Scientist: The target is a DUF3077 domain-containing protein from Pseudomonas: MANEPLPELVITGPINRVMELEGKRYALEFVRALGASIRREPIRTKAIADLTRYAVAHPSSVASGIKQVIDMLREA
The starting nanobody, numbered sequentially, is: QVQLVETGGGLVQPGGSLRLSCTASGFSVSDYSSNWVRQAPGKGLEWLSSISRSGDEILYADSVKGRFTISRDNAKNTLYLQMNSLQPDDTAVYFCAKTGPSPRGPPRAYWGQGTQVTVSS

Backbone model:
């Protein structure tokens, strides 16, 4: 069963910048929709998990853009 | 109730071929981007291939380009991965995943249970 822990997001290969920006935009819109609630730990932790699971199902260029947002959330 | 079921895995010799299927229920495959991802023993998830909602954009990871072919049959609500020239390093559990845009709410990705592919010399 895909009852996995949070998967490791590994980015490999050449990055297509247009696709990367698409992934980043998507992740920023998701975070923006959470608004001020993103500052609360349980919400931020869940957002990182949701974005990570979403990113690993996408081409590496898109996942790279999503990871930039994930990294920003982790630095809070 | 949304479900994805992968079938077609098995044991195959190096150089052999397999075709994986992923049948969706509870939603139409044309409403989501469709993806194949694998997990080798003890390793993280590796994205392999995607086909867009329209079917017009198809992408492959460099590691499988030329050997694997993604396709879709909307009438059967089924996604396929044709795998040729299989090598021991292709041994993994293979998952299908559906991802779609969401103008609101959390990122949406649906995953199957996976099907084991073992390439053994």
């Amino acid at each position: 069963m895909a009852n996995e822990p949070l998967p490791e997001l590994v980015i490999t290969g050449p990055i297509n910048r247009v696709m990367e920006l698409e992934g980043k935009r998507y992740a920023l819109e998701f975070v923006r929709a959470l608004g001020a609630s993103i500052r609360r730990e349980p919400i931020r932790t869940k957002a990182i998990a949701d974005l990570t699971r979403y990113a690993v199902a996408h081409p590496s260029s898109v996942a790279s853009g999503i990871k930039q947002v994930i990294d920003m959330l982790r630095e809070a | 109730q949304v479900q994805l079921v992968e079938t077609g895995g098995g044991l195959v010799q190096p150089g052999g071929s397999l075709r994986l299927s992923c049948t969706a229920s509870g939603f139409s495959v044309s409403d989501y981007s469709s993806n194949w991802v694998r997990q080798a023993p003890g390793k993280g998830l590796e994205w392999l291939s995607s086909i867009s909602r329209s079917g017009d954009e198809i992408l492959y990871a460099d590691s499988v380009k030329g050997r694997f072919t993604i396709s879709r049959d909307n009438a059967k609500n089924t996604l396929y991965l044709q795998m040729n020239s299989l090598q021991p390093d292709d041994t993994a559990v293979y998952f299908c995943a559906k991802t779609g845009p969401s103008p609101r709410g959390p990122p949406r990705a649906y995953w199957g249970q996976g099907t084991q592919v073992t390439v053994s010399s």

Colleague: All structures and binding outcomes here are computed predictions about the interface, untested by experiment.

Scientist: What does Ser102 to Leu do in the binder's CDR3?

Colleague: It is predicted to be beneficial, and this mutant becomes the reference. The starting nanobody has no reliable placement on the target, whereas Leu102 rests against target Glu22, Tyr26 and Tyr54. A nonpolar side chain probably suits those aromatic rings better than a small hydroxyl does.

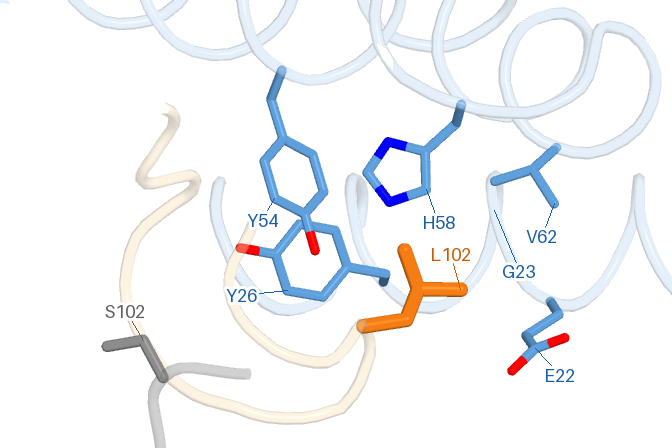
Ser102 (gray) to Leu (orange), with the old binder laid onto the new pose and target residues, including Glu22, Tyr26 and Tyr54, in blue. In every panel, a dashed line is a polar contact in that particular model; the text goes by what most predictions agree on, which may be fewer bonds.

Scientist: And Pro107 to Tyr, further along CDR3?

Colleague: Predicted binding is sharply reduced. Pro107 nestles among target Tyr26, Phe30, Asp50, Leu51 and Tyr54, and with tyrosine no convincing complex forms. The larger ring may not fit this mostly hydrophobic pocket.

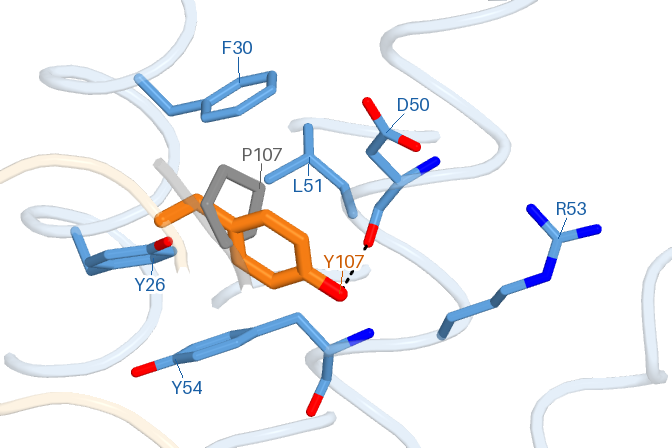
Pro107 to Tyr, with target Tyr26, Phe30, Leu51 and Tyr54.

Scientist: What about Ser50 to Phe in CDR2?

Colleague: That is predicted to be very harmful. Binder Ser50 only grazes target Ala57 and Pro59, and phenylalanine leaves the docking uncertain. A light contact need not mean there is room for a ring.

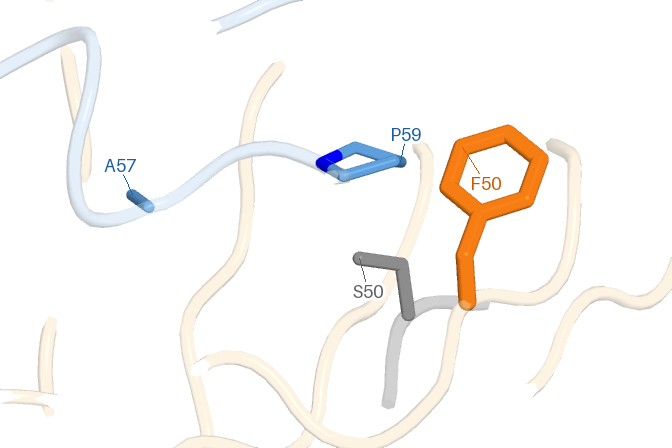
Ser50 to Phe, with target Ala57 and Pro59.

Scientist: How does binder Pro107 to Asn fare?

Colleague: It is predicted to be strongly deleterious. Proline's fit against the target aromatics gives way to an unresolved pose. A polar amide is probably costly to bury there, and it lacks the ring that restrains the backbone.

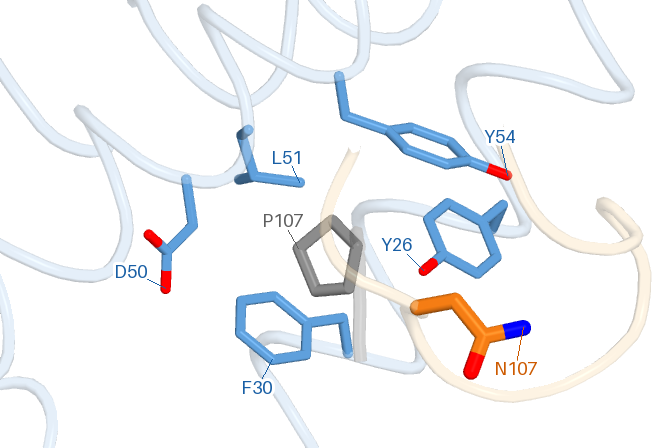
Pro107 to Asn, laid onto the earlier pose, with target Tyr26, Phe30 and Tyr54.

Scientist: And Thr99 to Tyr, at the start of CDR3?

Colleague: Predicted binding is greatly reduced. Thr99 lies against target Tyr54 and His58, while the mutant cannot be placed with confidence. Tyrosine may crowd those two rings.

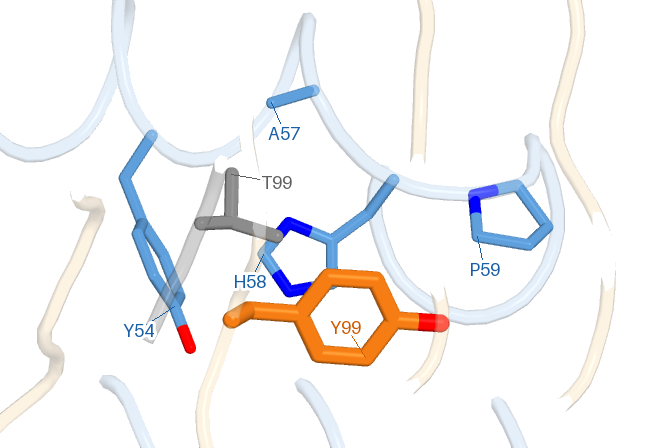
Thr99 to Tyr, with target Tyr54, Ala57, His58 and Pro59.

Scientist: What happens with binder Pro107 to Ile?

Colleague: It is predicted to be harmful, though less so than tyrosine or asparagine. Isoleucine is nonpolar, which should suit target Phe30 and Leu51, yet the pose is still unreliable. Proline's shape or rigidity seems to matter too.

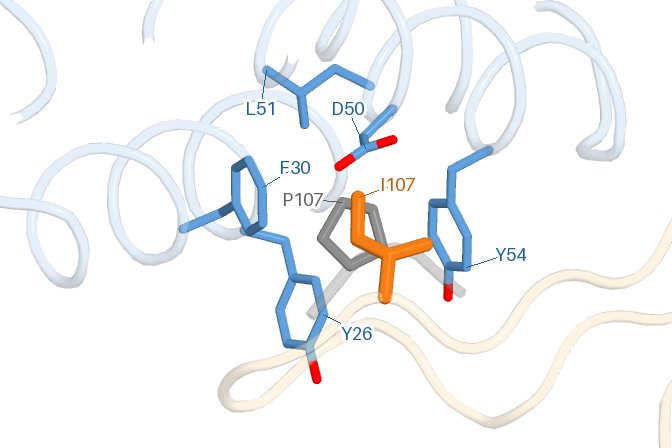
Pro107 to Ile, with target Tyr26, Phe30, Leu51 and Tyr54.

Scientist: What about Arg104 to Trp in CDR3?

Colleague: This substitution is predicted to be deleterious. Both side chains merely brush target Tyr26, so the contacts do not explain the loss.

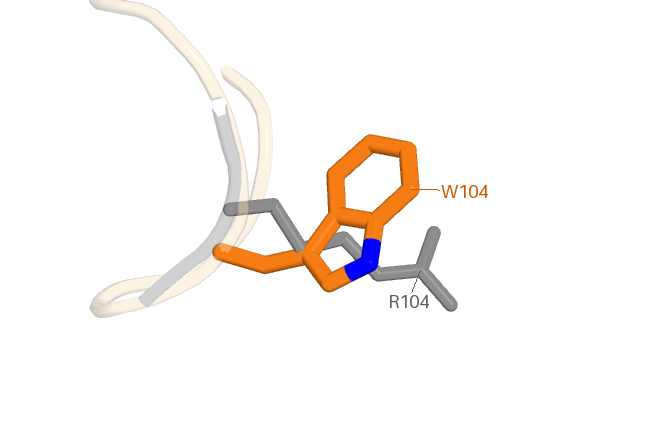
Arg104 to Trp, with no target residue close enough to draw.

Scientist: Suppose the binder combines Ser50 to Met with Pro107 to Gly?

Colleague: Together they are predicted to be highly deleterious, and no dependable pose remains. Glycine removes the ring that sits between the target aromatics and may loosen the loop, while methionine adds bulk near target Ala57 and Pro59. Their effects cannot be separated.

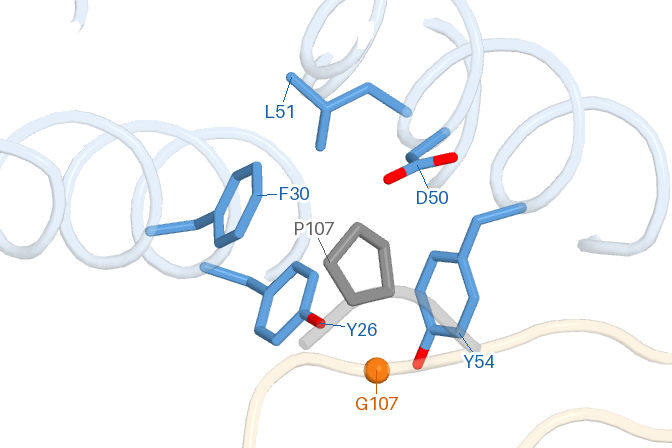
Pro107 to Gly, laid onto the earlier pose, with target Tyr26, Phe30 and Tyr54.

Scientist: And Ser28 to Leu in CDR1, with Leu102 to Ser in CDR3?

Colleague: Predicted binding is much reduced, and the placement becomes uncertain. Binder Ser28 has no consistent target contact, whereas Leu102 meets target Glu22, Tyr26 and Tyr54. Losing that leucine is the likelier cause, given the first mutant, although Leu28 could contribute.

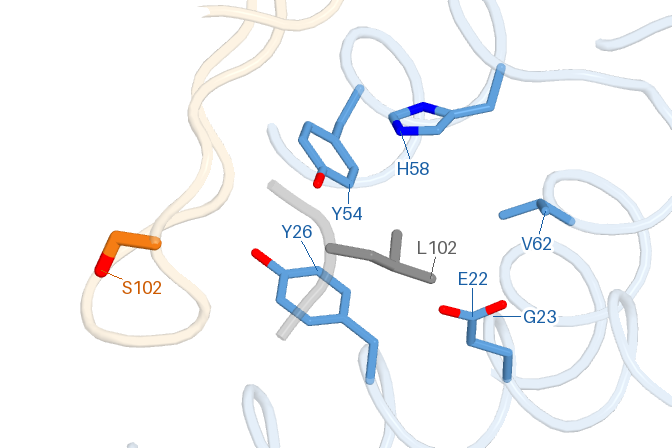
Leu102 to Ser, laid onto the earlier pose, with target Glu22, Tyr26 and Tyr54.

Scientist: What does Pro106 to Phe do in CDR3?

Colleague: It is predicted to be harmful. The backbone of Pro106 hydrogen-bonds to target Tyr26, and the mutant has no well-defined docking. Proline may hold the loop in the shape that bond needs.

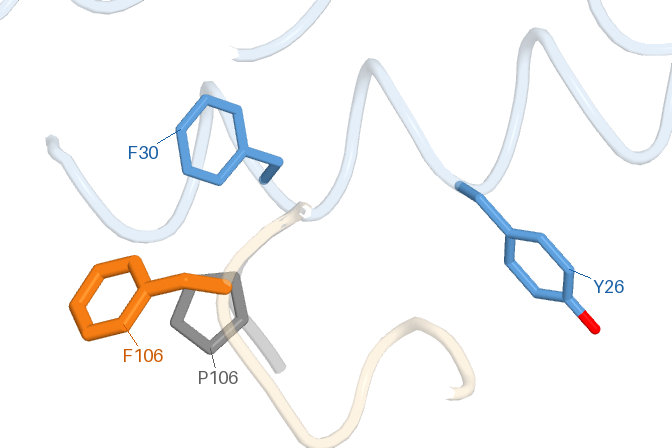
Pro106 to Phe, with target Tyr26 and Phe30.

Scientist: How about binder Arg104 to Tyr?

Colleague: Predicted binding is improved, so Tyr104 joins Leu102 in the reference. Like arginine, it makes only glancing contact with target Tyr26, leaving the gain unexplained. Removing the charge or adding a ring cannot be the whole reason, since tryptophan does both.

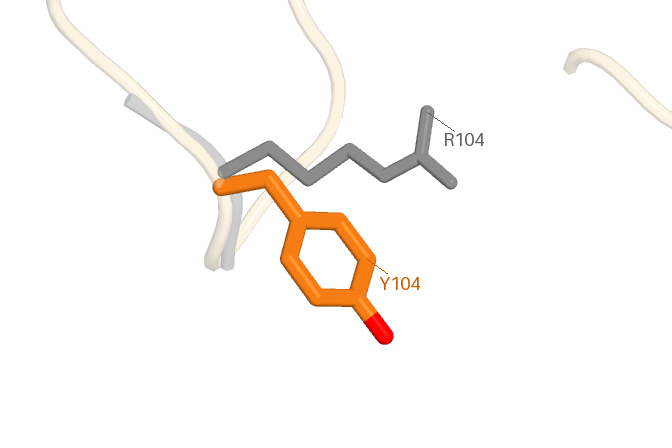
Arg104 to Tyr, with no target residue near enough to show.

Scientist: And binder Thr99 to Ile?

Colleague: That is predicted to be very harmful. Threonine's seat against target Tyr54 and His58 gives way to an uncertain pose. Isoleucine and tyrosine are both larger and lack a hydroxyl near the backbone, so either size or that hydroxyl could matter.

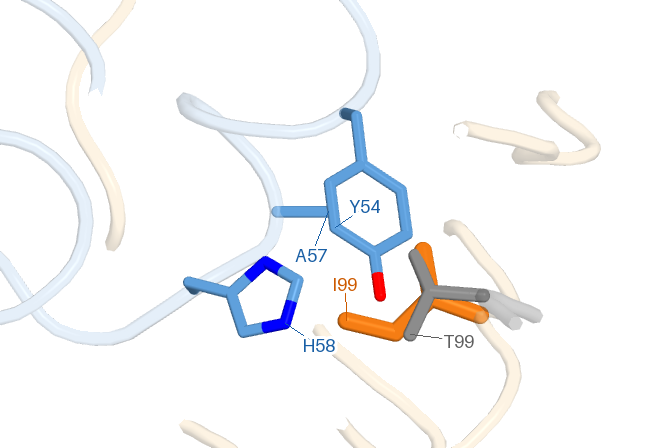
Thr99 to Ile, with target Tyr54, Ala57 and His58.

Scientist: What about Ala109 to Leu, late in CDR3?

Colleague: Predicted binding is severely reduced. Alanine's methyl group lies against target Tyr54, and leucine yields no credible complex. The space there is probably tight.

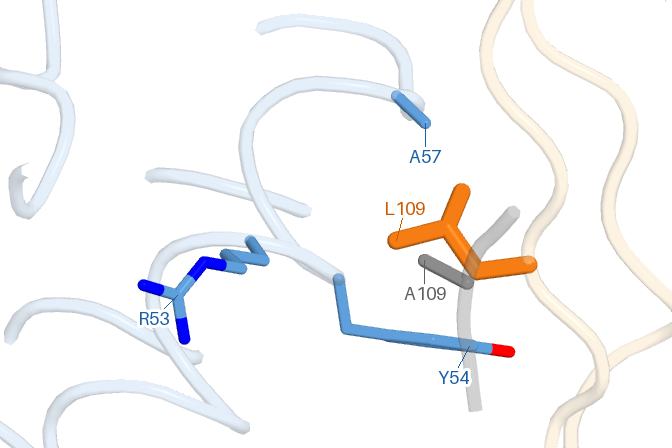
Ala109 to Leu, with target Arg53, Tyr54 and Ala57.

Scientist: What comes of pairing Gly100 to His with Leu102 to Met in CDR3?

Colleague: The pair is predicted to be helpful, and both enter the reference. His100 keeps glycine's backbone hydrogen bond to target Tyr54. Met102 touches target Glu22, Tyr26, Tyr54 and Val62, as leucine does in the preceding reference. Flexible methionine may fit that surface more closely, but this mutant alone cannot assign credit.

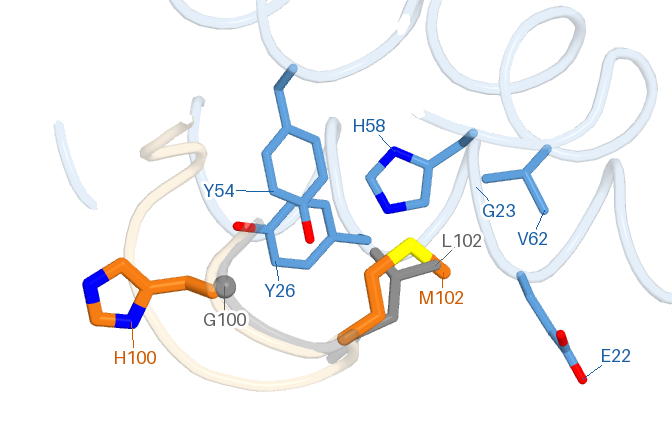
Gly100 to His and Leu102 to Met, with target Glu22, Tyr26, Tyr54 and Val62.

Scientist: And binder Met102 to Leu, keeping His100?

Colleague: It is predicted to be deleterious. Leucine retains target Glu22, Tyr26 and Tyr54 but loses Val62, and binder Trp111 loses its hydrogen bond to the backbone of target Arg53. Methionine therefore appears to contribute alongside His100, perhaps by seating the nanobody better. Histidine's own contribution remains unclear.

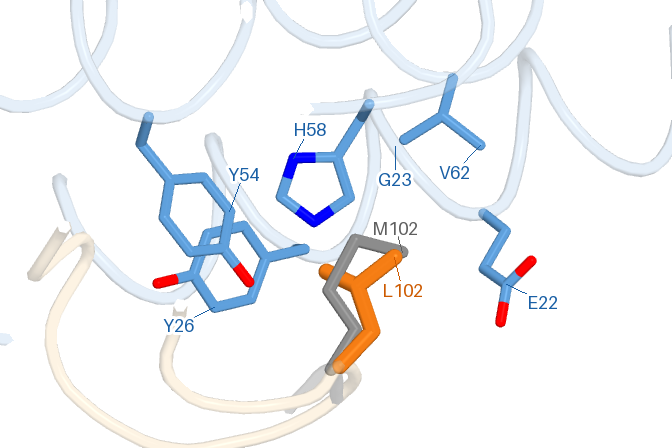
Met102 to Leu, with target Glu22, Tyr26, Tyr54 and Val62.

Scientist: What does Gly105 to Gln do in CDR3?

Colleague: It is predicted to be neutral, so the reference keeps glycine. Gly105 hydrogen-bonds through its backbone to target Tyr26. Glutamine instead bonds to that residue's backbone and lies against target Tyr26, Glu29 and Phe30. Elsewhere, binder Trp47 reaches target Ala57, binder Pro106 reaches target Phe30, and binder Tyr104 gains a backbone hydrogen bond to target Tyr26, while binder Pro107 loses target Asp50. Extra contacts do not guarantee better predicted binding.

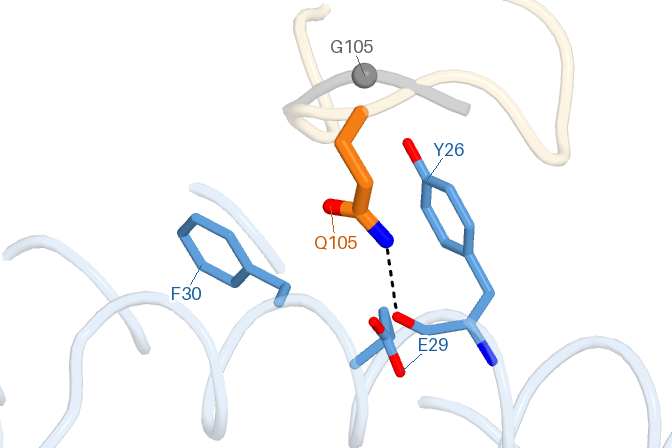
Gly105 to Gln, with target Tyr26, Glu29 and Phe30.

Scientist: And binder Pro106 to Leu together with Pro107 to Lys?

Colleague: This mutant is predicted to be strongly deleterious. In the reference, Pro106 bonds to target Tyr26 and Pro107 fills the neighbouring pocket, but without them the pose is unreliable. Lysine could in principle pair with target Asp50, yet burying a charge and relaxing the loop may cost more. Neither substitution can be blamed alone.

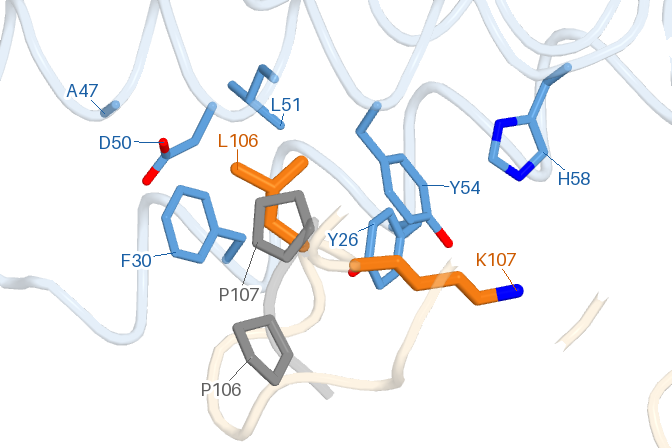
Pro106 to Leu and Pro107 to Lys, laid onto the earlier pose, with target Tyr26, Phe30, Asp50 and Tyr54.

Scientist: Which design is best overall?

Colleague: The one carrying Gly100 to His, Ser102 to Met and Arg104 to Tyr. Its predicted binding is greatly improved over the start, with moderate confidence in the interface. Its sequence is: QVQLVETGGGLVQPGGSLRLSCTASGFSVSDYSSNWVRQAPGKGLEWLSSISRSGDEILYADSVKGRFTISRDNAKNTLYLQMNSLQPDDTAVYFCAKTHPMPYGPPRAYWGQGTQVTVSS

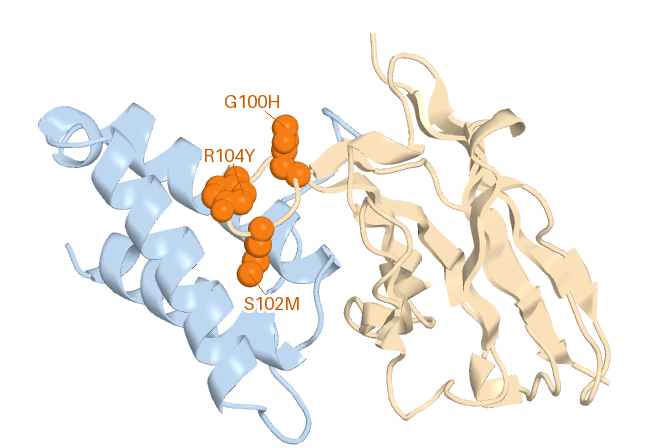
The final complex, with the target pale blue, the binder pale orange and side chains that differ from the start as orange spheres.

Scientist: So what does this target want from a binder?

Colleague: The predictions favor a CDR3 fitted closely to the helical surface around target Tyr26 and Tyr54. Binder position 102 needs a nonpolar side chain, with methionine preferred to leucine alongside His100. Position 107 favors proline over every replacement tried, while compact Thr99 and Ala109 lie against target Tyr54. Binder positions 100, 105 and 106 supply backbone hydrogen bonds to the two target tyrosines, with proline favored at 106 and glutamine tolerated at 105. At 104, tyrosine is preferred to arginine or tryptophan for reasons that remain unclear.

Outside CDR3, binder Asn35 and framework Leu45, Trp47 and Trp111 cover the target stretch from Val56 to Pro59, though no substitution tests them. The predictions argue against added bulk at binder positions 50, 99 and 109, serine at 102, and replacing the proline at 106 or 107.